# Side-chain preferences of a nanobody directed at sulredoxin

A proline in an exposed loop marks the site considered here on sulredoxin from Methanomassiliicoccales. Around it lie short strands and helical turns that offer a nanobody both backbone groups and charged side chains.

Target sequence: MVKTVVCLTSEVLPGSMRSVEVIGRSVLVVNVEGTFYAIDGICSHGLADLSRGKLEGHILQCPRHEARFDVRNGKVLSGPVAIEGRAWDLRTYPVFVEKGCLTVDV

Starting nanobody: EVQLVESGGGVVQPGGSLRLSCAASGFTISSFNLYWYRQAAGIERELIASITTGGSTYYVDSVKGRFTISRDNSENTMYLQMNSLRAEDTGLYYCTALPWGTSSARLGDPTLYWGQGTLVTVSS

Computed backbone of the complex, before any changes:
Amino acid sequence: MVKTVVCLTSEVLPGSMRSVEVIGRSVLVVNVEGTFYAIDGICSHGLADLSRGKLEGHILQCPRHEARFDVRNGKVLSGPVAIEGRAWDLRTYPVFVEKGCLTVDV
Amino acid sequence: EVQLVESGGGVVQPGGSLRLSCAASGFTISSFNLYWYRQAAGIERELIASITTGGSTYYVDSVKGRFTISRDNSENTMYLQMNSLRAEDTGLYYCTALPWGTSSARLGDPTLYWGQGTLVTVSS
């Protein structure tokens, strides 16, 4: 478990997300209506970069497989349109906000 | 040429209302998250409201329940309806846009230029 300051809160606007690397792991920081979440940055199916996906509210759609995830808890909401394999729940990481800094516990 | 132009500011009494507009030219707002900022004298700009491409909204506590952000993609314009205005709402109001689905970096990046803003003065 490593707590790392990954960016400023002002660097991730509501409705947007930012890919960061923590101890060699790709982590996606997401701002949902002022609340920050952190999840795996790589789609569980096919290794797509989720920072290039479509985020609307708390729903993130993978750019390659169109699998959809709830970023608040990492849960798969709907499967990929591609038949090969399935998307699985993403890991989530604790996020802390202190003095305008975002800290992620990986 | 890409621009965002704020308008609708003015002088109002406490308790009054104003509607701000943010008109875009040179691009279509349909693919952008949109943001309102406010700057009081001597203070850094603060985010006060946002609306995503799908209509999801965010407000800071100081304006929640009094301000309403909206977008009209057919008019290529975002609005801020400000009700129950208070003296502390006085300031210069700016809008900006960020493409959806891209990594956010910093204020306005990959962003449109900040405009001149529109001045709101709440005084009796």

All structures are computer models, and every effect on binding is predicted from them rather than measured. Residues are numbered sequentially along each chain, not by an antibody convention. Each variant is compared with the template, the highest-ranking design up to that point.

## 1. S103A

S103, in the binder's CDR3 loop, grazes target M17, R18, S19 and S51. With alanine, predicted binding is unchanged, and serine stays. A103 only brushes target M17, suggesting that the hydroxyl contributes little.

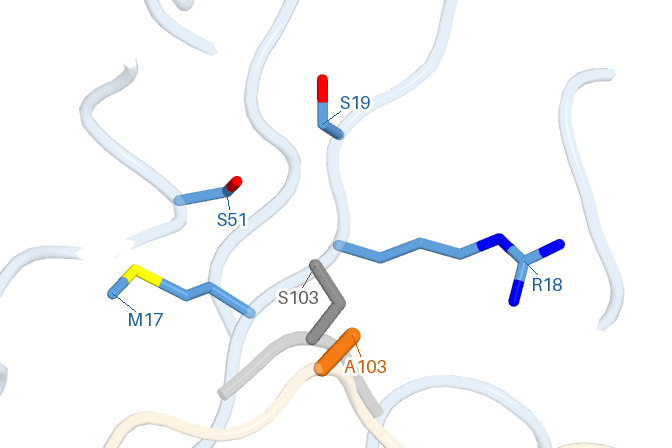
S103A beside target M17, R18, S19 and S51, with the old side chain gray, the new one orange and target residues blue. The close-ups each come from a single predicted structure, whose polar contacts are dashed; a bond that most other predictions lack is treated as absent in the text.

## 2. R106K

R106 in CDR3 lies near another positive side chain, target R18. The lysine variant ranks about the same and is not retained. K106 lightly touches target E11, and the conserved charge may explain the neutral result.

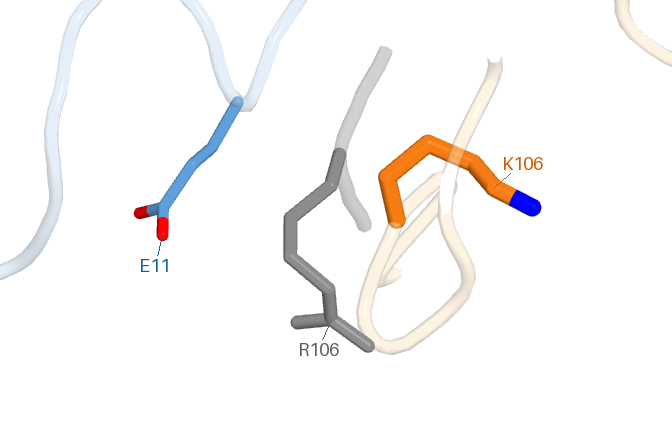
R106K beside target E11.

## 3. T53K/G54A

Both CDR2 residues hydrogen-bond to target E56, G54 through its backbone. The pair of replacements is predicted to weaken binding. The variant cannot be placed reliably, so the cause is uncertain, but a positive charge near this glutamate apparently guarantees no gain.

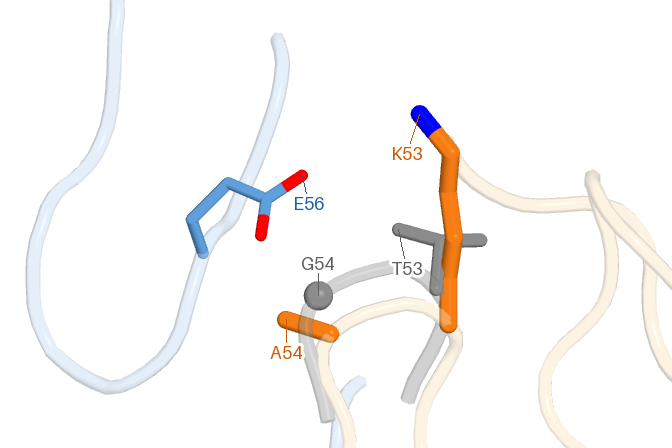
T53K/G54A with target E56.

## 4. Y58M/T102V

Y58 in CDR2 rests against target P14, E33 and G34, while T102 in CDR3 skims target S16 and M17. This variant ranks lower. Its binding geometry is unresolved; losing the flat ring against proline is a plausible cause, although the two replacements are not separated.

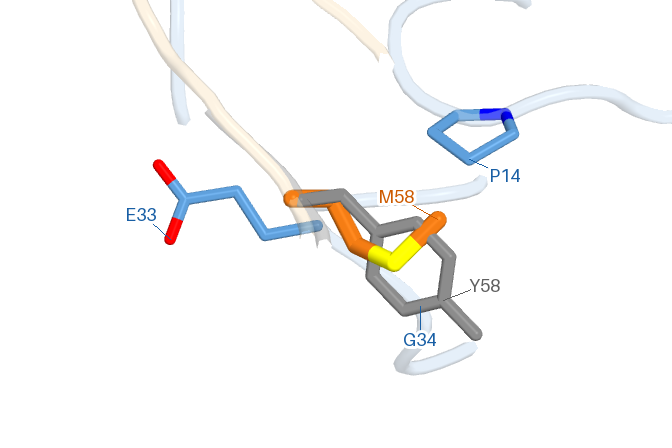
Y58M with target P14, E33 and G34.

## 5. Y35K

Y35 in CDR1 lies against target L13 and hydrogen-bonds to the backbone of target P14. Lysine is computed to be strongly unfavorable. No dependable arrangement emerges, perhaps because a flexible, charged chain poorly replaces a ring on this nonpolar patch.

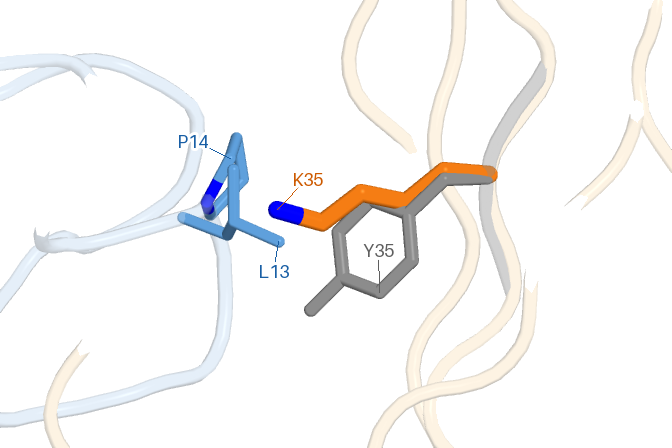
Y35K overlaid on the template's pose, with target L13 and P14.

## 6. N33Q/Y35W

These replacements enlarge two CDR1 residues: N33, which hydrogen-bonds to the target backbone at G15, and Y35, which meets target L13 and P14. Predicted binding is greatly reduced. The new contacts are uncertain, but backbone hydrogen bonds demand precise reach, which either larger residue could upset.

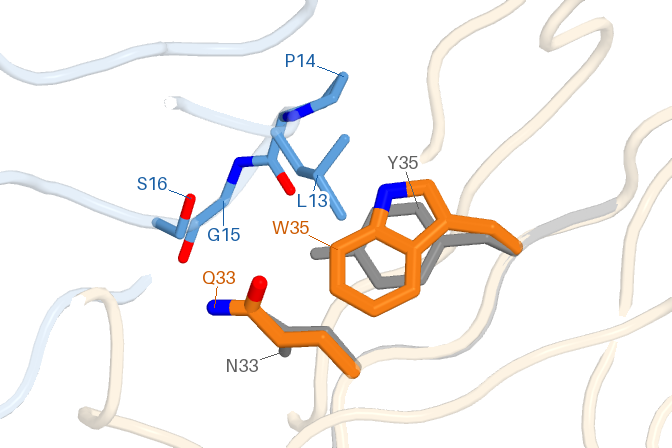
N33Q/Y35W overlaid on the template's pose, with target L13, P14, G15 and S16.

## 7. T53F

Phenylalanine removes the CDR2 hydroxyl that hydrogen-bonds to target E56. The replacement is predicted to strengthen binding and enters the template. F53 lies across target K54, L55 and E56, while binder S56 gains a hydrogen bond to target E56 and binder S104 gains contact with target V12. Even charged residues have nonpolar carbon stems, and covering these probably outweighs the lost bond.

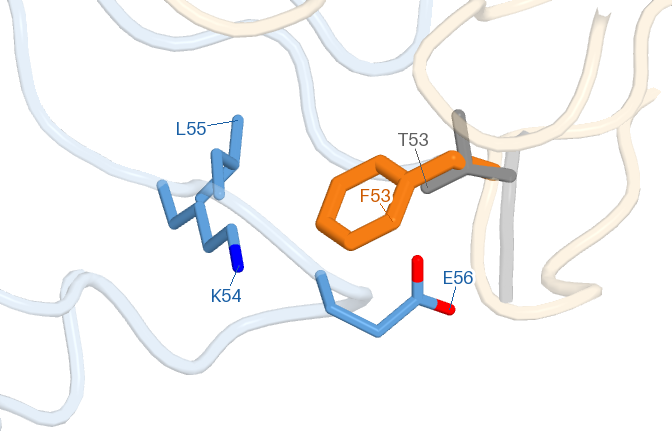
T53F with target K54, L55 and E56.

## 8. R106V

In the new template, binder R106 leans on target E11. Valine leaves predicted binding unchanged and is not adopted. V106 has no consistent target contact, and binder F53 loses touch with target E56, so both interactions seem dispensable here.

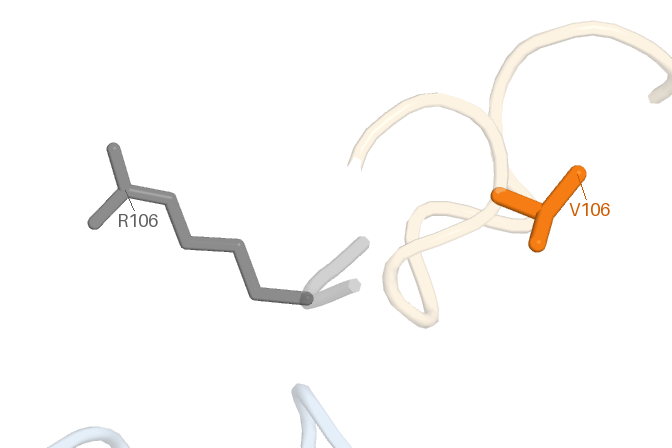
R106V, with the template overlaid on the variant's pose.

## 9. T52F

T52 in CDR2 hydrogen-bonds to target E56. With phenylalanine, the nanobody is predicted to bind far worse. No reliable complex results; unlike the neighboring position, this one may lack room for a ring.

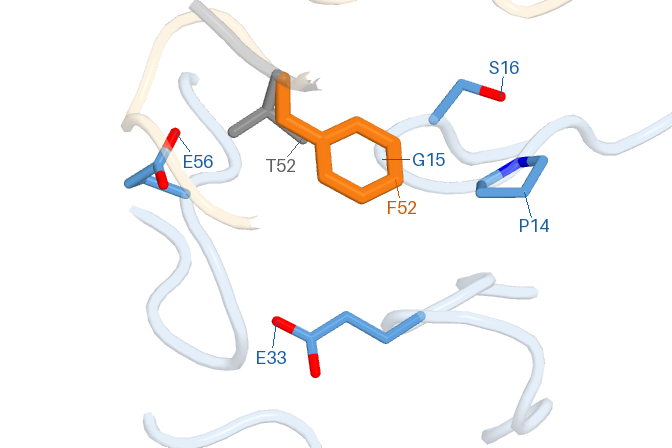
T52F overlaid on the template's pose, with target P14, G15, S16, E33 and E56.

## 10. W100K

W100 in CDR3 covers target G53 and K54. Lysine is computed to be unfavorable. K100 brings its positive charge near target K54, and binder S56 loses its hydrogen bond to target E56. Loss of the broad ring probably matters, with repulsion a possible added cost.

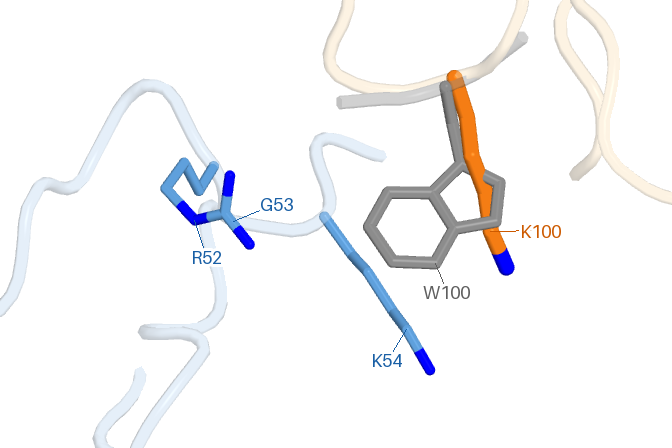
W100K with target R52, G53 and K54.

## 11. S56N/S103E

Binder S56 contacts target E33 and hydrogen-bonds to target E56, whereas binder S103 only skirts target M17 to S19 and S51. Predicted binding is improved, and both replacements join the template. N56 hydrogen-bonds to target E33. E103 settles against target S19 and S51, hydrogen-bonding to S51 and to the S19 backbone. Glutamate's longer reach is a plausible advantage, but neither replacement can be credited alone.

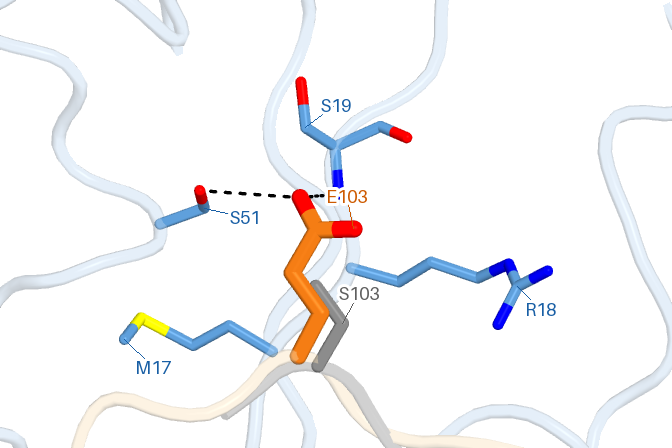
S103E with target M17, R18, S19 and S51.

## 12. S50H

S50 in CDR2 makes glancing contact with target P14. The histidine variant ranks far lower. Its placement is uncertain, but the ring may crowd the proline loop where a small residue fits.

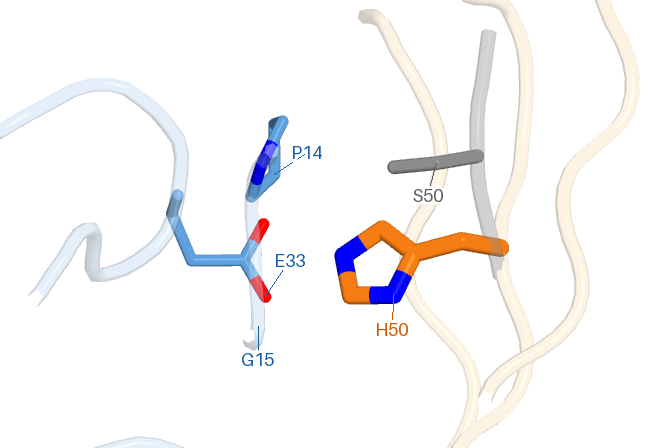
S50H with target P14, G15 and E33.

## 13. Y35L

Leucine replaces the CDR1 tyrosine that touches target L13 and bonds to the P14 backbone. It is predicted to weaken binding greatly. The model settles on no trustworthy orientation, suggesting that hydrophobicity alone cannot replace the ring and its hydroxyl.

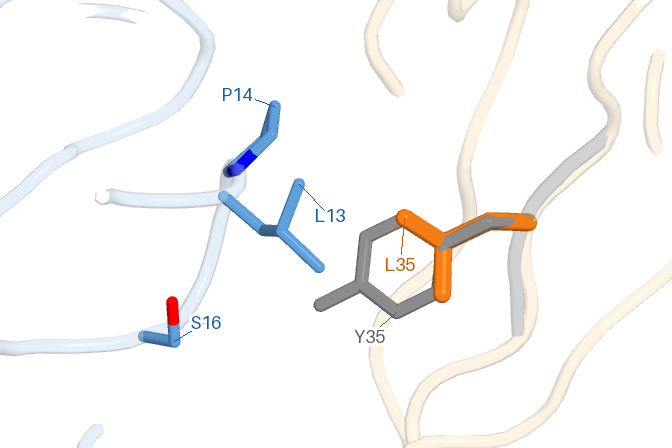
Y35L overlaid on the template's pose, with target L13, P14 and S16.

## 14. G101P

G101 in CDR3 sits just within reach of target S51, R52 and G53. Proline is computed to be highly unfavorable. P101 makes no lasting contact, and other binder residues lose theirs: F53 with target E56, W100 with target G53, and E103 its bond to the target S19 backbone. Proline probably prevents a loop shape that glycine allows.

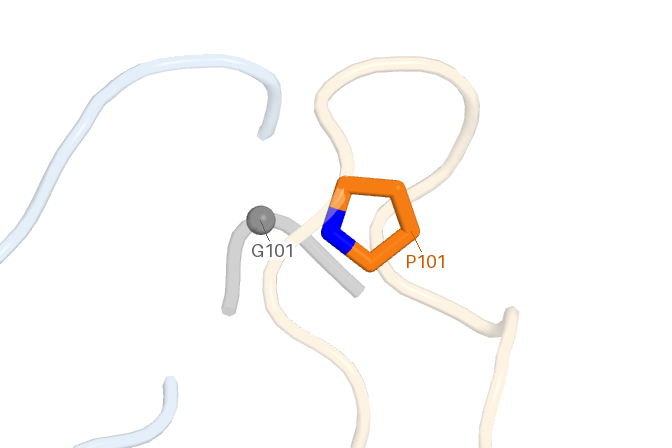
G101P, with the template overlaid on the variant's pose.

## 15. Y35V/L98Q

Binder Y35 engages target L13 and P14, and L98 in CDR3 brushes target L13 and S16. The double variant is predicted to bind much worse. Its contacts cannot be assigned. Losing tyrosine could suffice, given the earlier replacements there, while the effect of L98Q remains unknown.

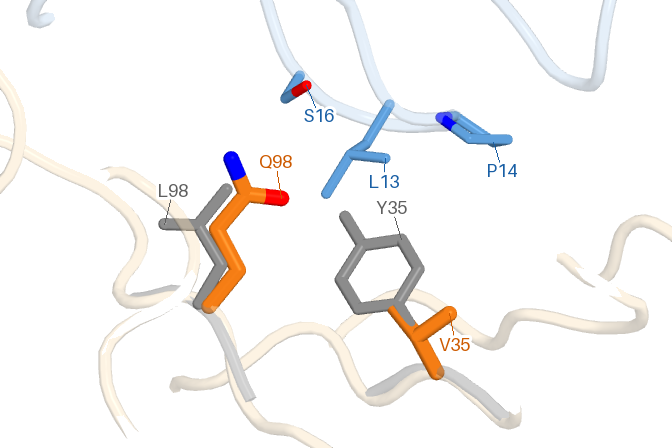
Y35V/L98Q overlaid on the template's pose, with target L13, P14 and S16.

## 16. W100D

Aspartate replaces the CDR3 tryptophan lying over target G53 and K54. Predicted binding is sharply reduced. No well-defined complex is obtained, and a charge opposite to that of target K54 apparently cannot compensate for the lost surface.

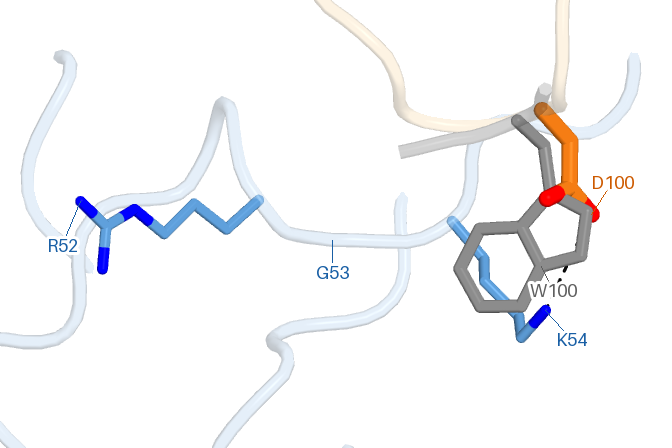
W100D with target R52, G53 and K54.

## 17. F53T/E103T

Binder F53 rests on target K54 and E56, and binder E103 bonds to target S19 and S51. The variant ranks far below the template. T53 regains its hydrogen bond to target E56, but T103 only grazes target S16 and M17, and binder S104 loses contacts with target V12, L13 and S16. Reversing T53F likely explains part of the drop, and a loosened CDR3 may add to it.

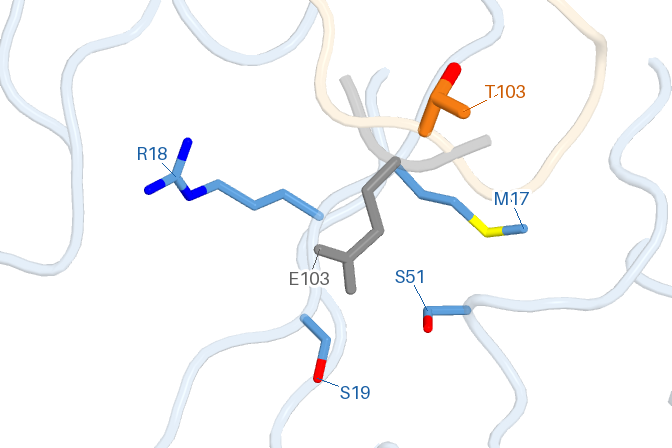
E103T with target M17, R18, S19 and S51.

## 18. W100Q

Glutamine puts a neutral amide where binder W100 meets target G53 and K54. It is predicted to weaken binding. Q100 keeps the contact with target K54 but not G53. Since positive, negative and neutral replacements all rank lower, the ring's breadth seems to be what matters.

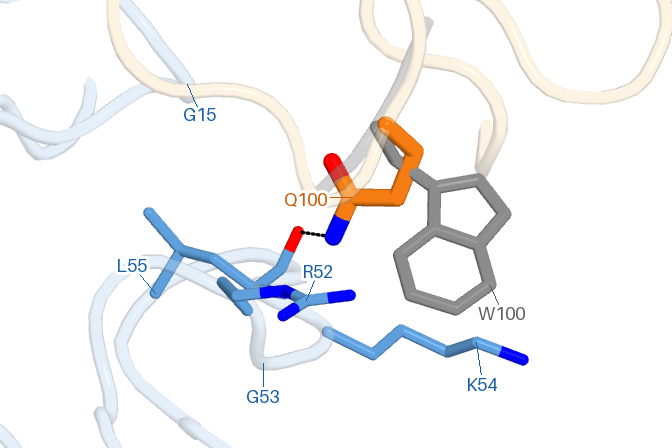
W100Q with target G15, R52, G53, K54 and L55.

## 19. P99R

P99 in CDR3 has no persistent contact with the target. Arginine is computed to be favorable and is carried forward. R99 has no regular target partner either, so direct contacts do not explain the gain; altered loop conformation is one possibility.

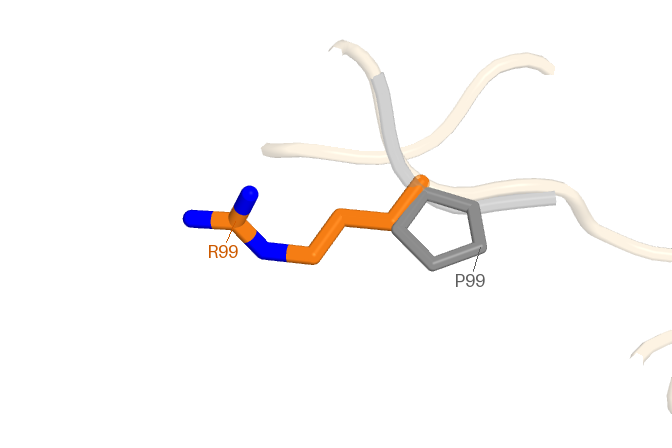
P99R, with no target residue near enough to be drawn.

## What the predictions favor at this site

The highest-ranking design carries T53F/S56N/P99R/S103E. It is predicted to bind far better than the starting nanobody, although its interface is modelled with only moderate confidence.

Final nanobody: EVQLVESGGGVVQPGGSLRLSCAASGFTISSFNLYWYRQAAGIERELIASITFGGNTYYVDSVKGRFTISRDNSENTMYLQMNSLRAEDTGLYYCTALRWGTESARLGDPTLYWGQGTLVTVSS

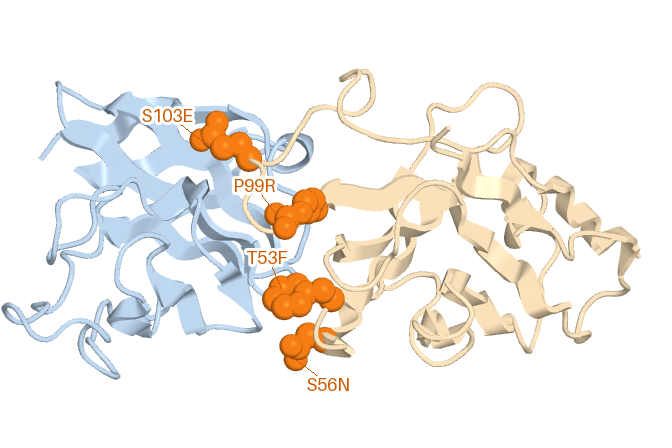
The final complex, with the target pale blue, the binder pale orange and side chains that differ from the start as orange spheres.

The predictions favor a binder that surrounds target P14 with Y35, Y58 and framework L47, while binder N33, Y35 and S104 hydrogen-bond to the nearby target backbone. They also favor broad aromatic side chains at binder positions 53 and 100, covering the target from G53 to E56. Asparagine at binder position 56 and glutamate at 103 are favored as a pair, the first reaching target E33 and the second target S19 and S51. Arginine is preferred to proline at binder position 99 for unclear reasons, and position 106 tolerates lysine or valine, even though R106 forms a salt bridge with target E11 in the final model.

On the binder, the predictions argue against replacing Y35, putting bulky rings at positions 50 or 52, stiffening G101 with proline, or trading W100 for a smaller polar residue, even one whose charge complements the target.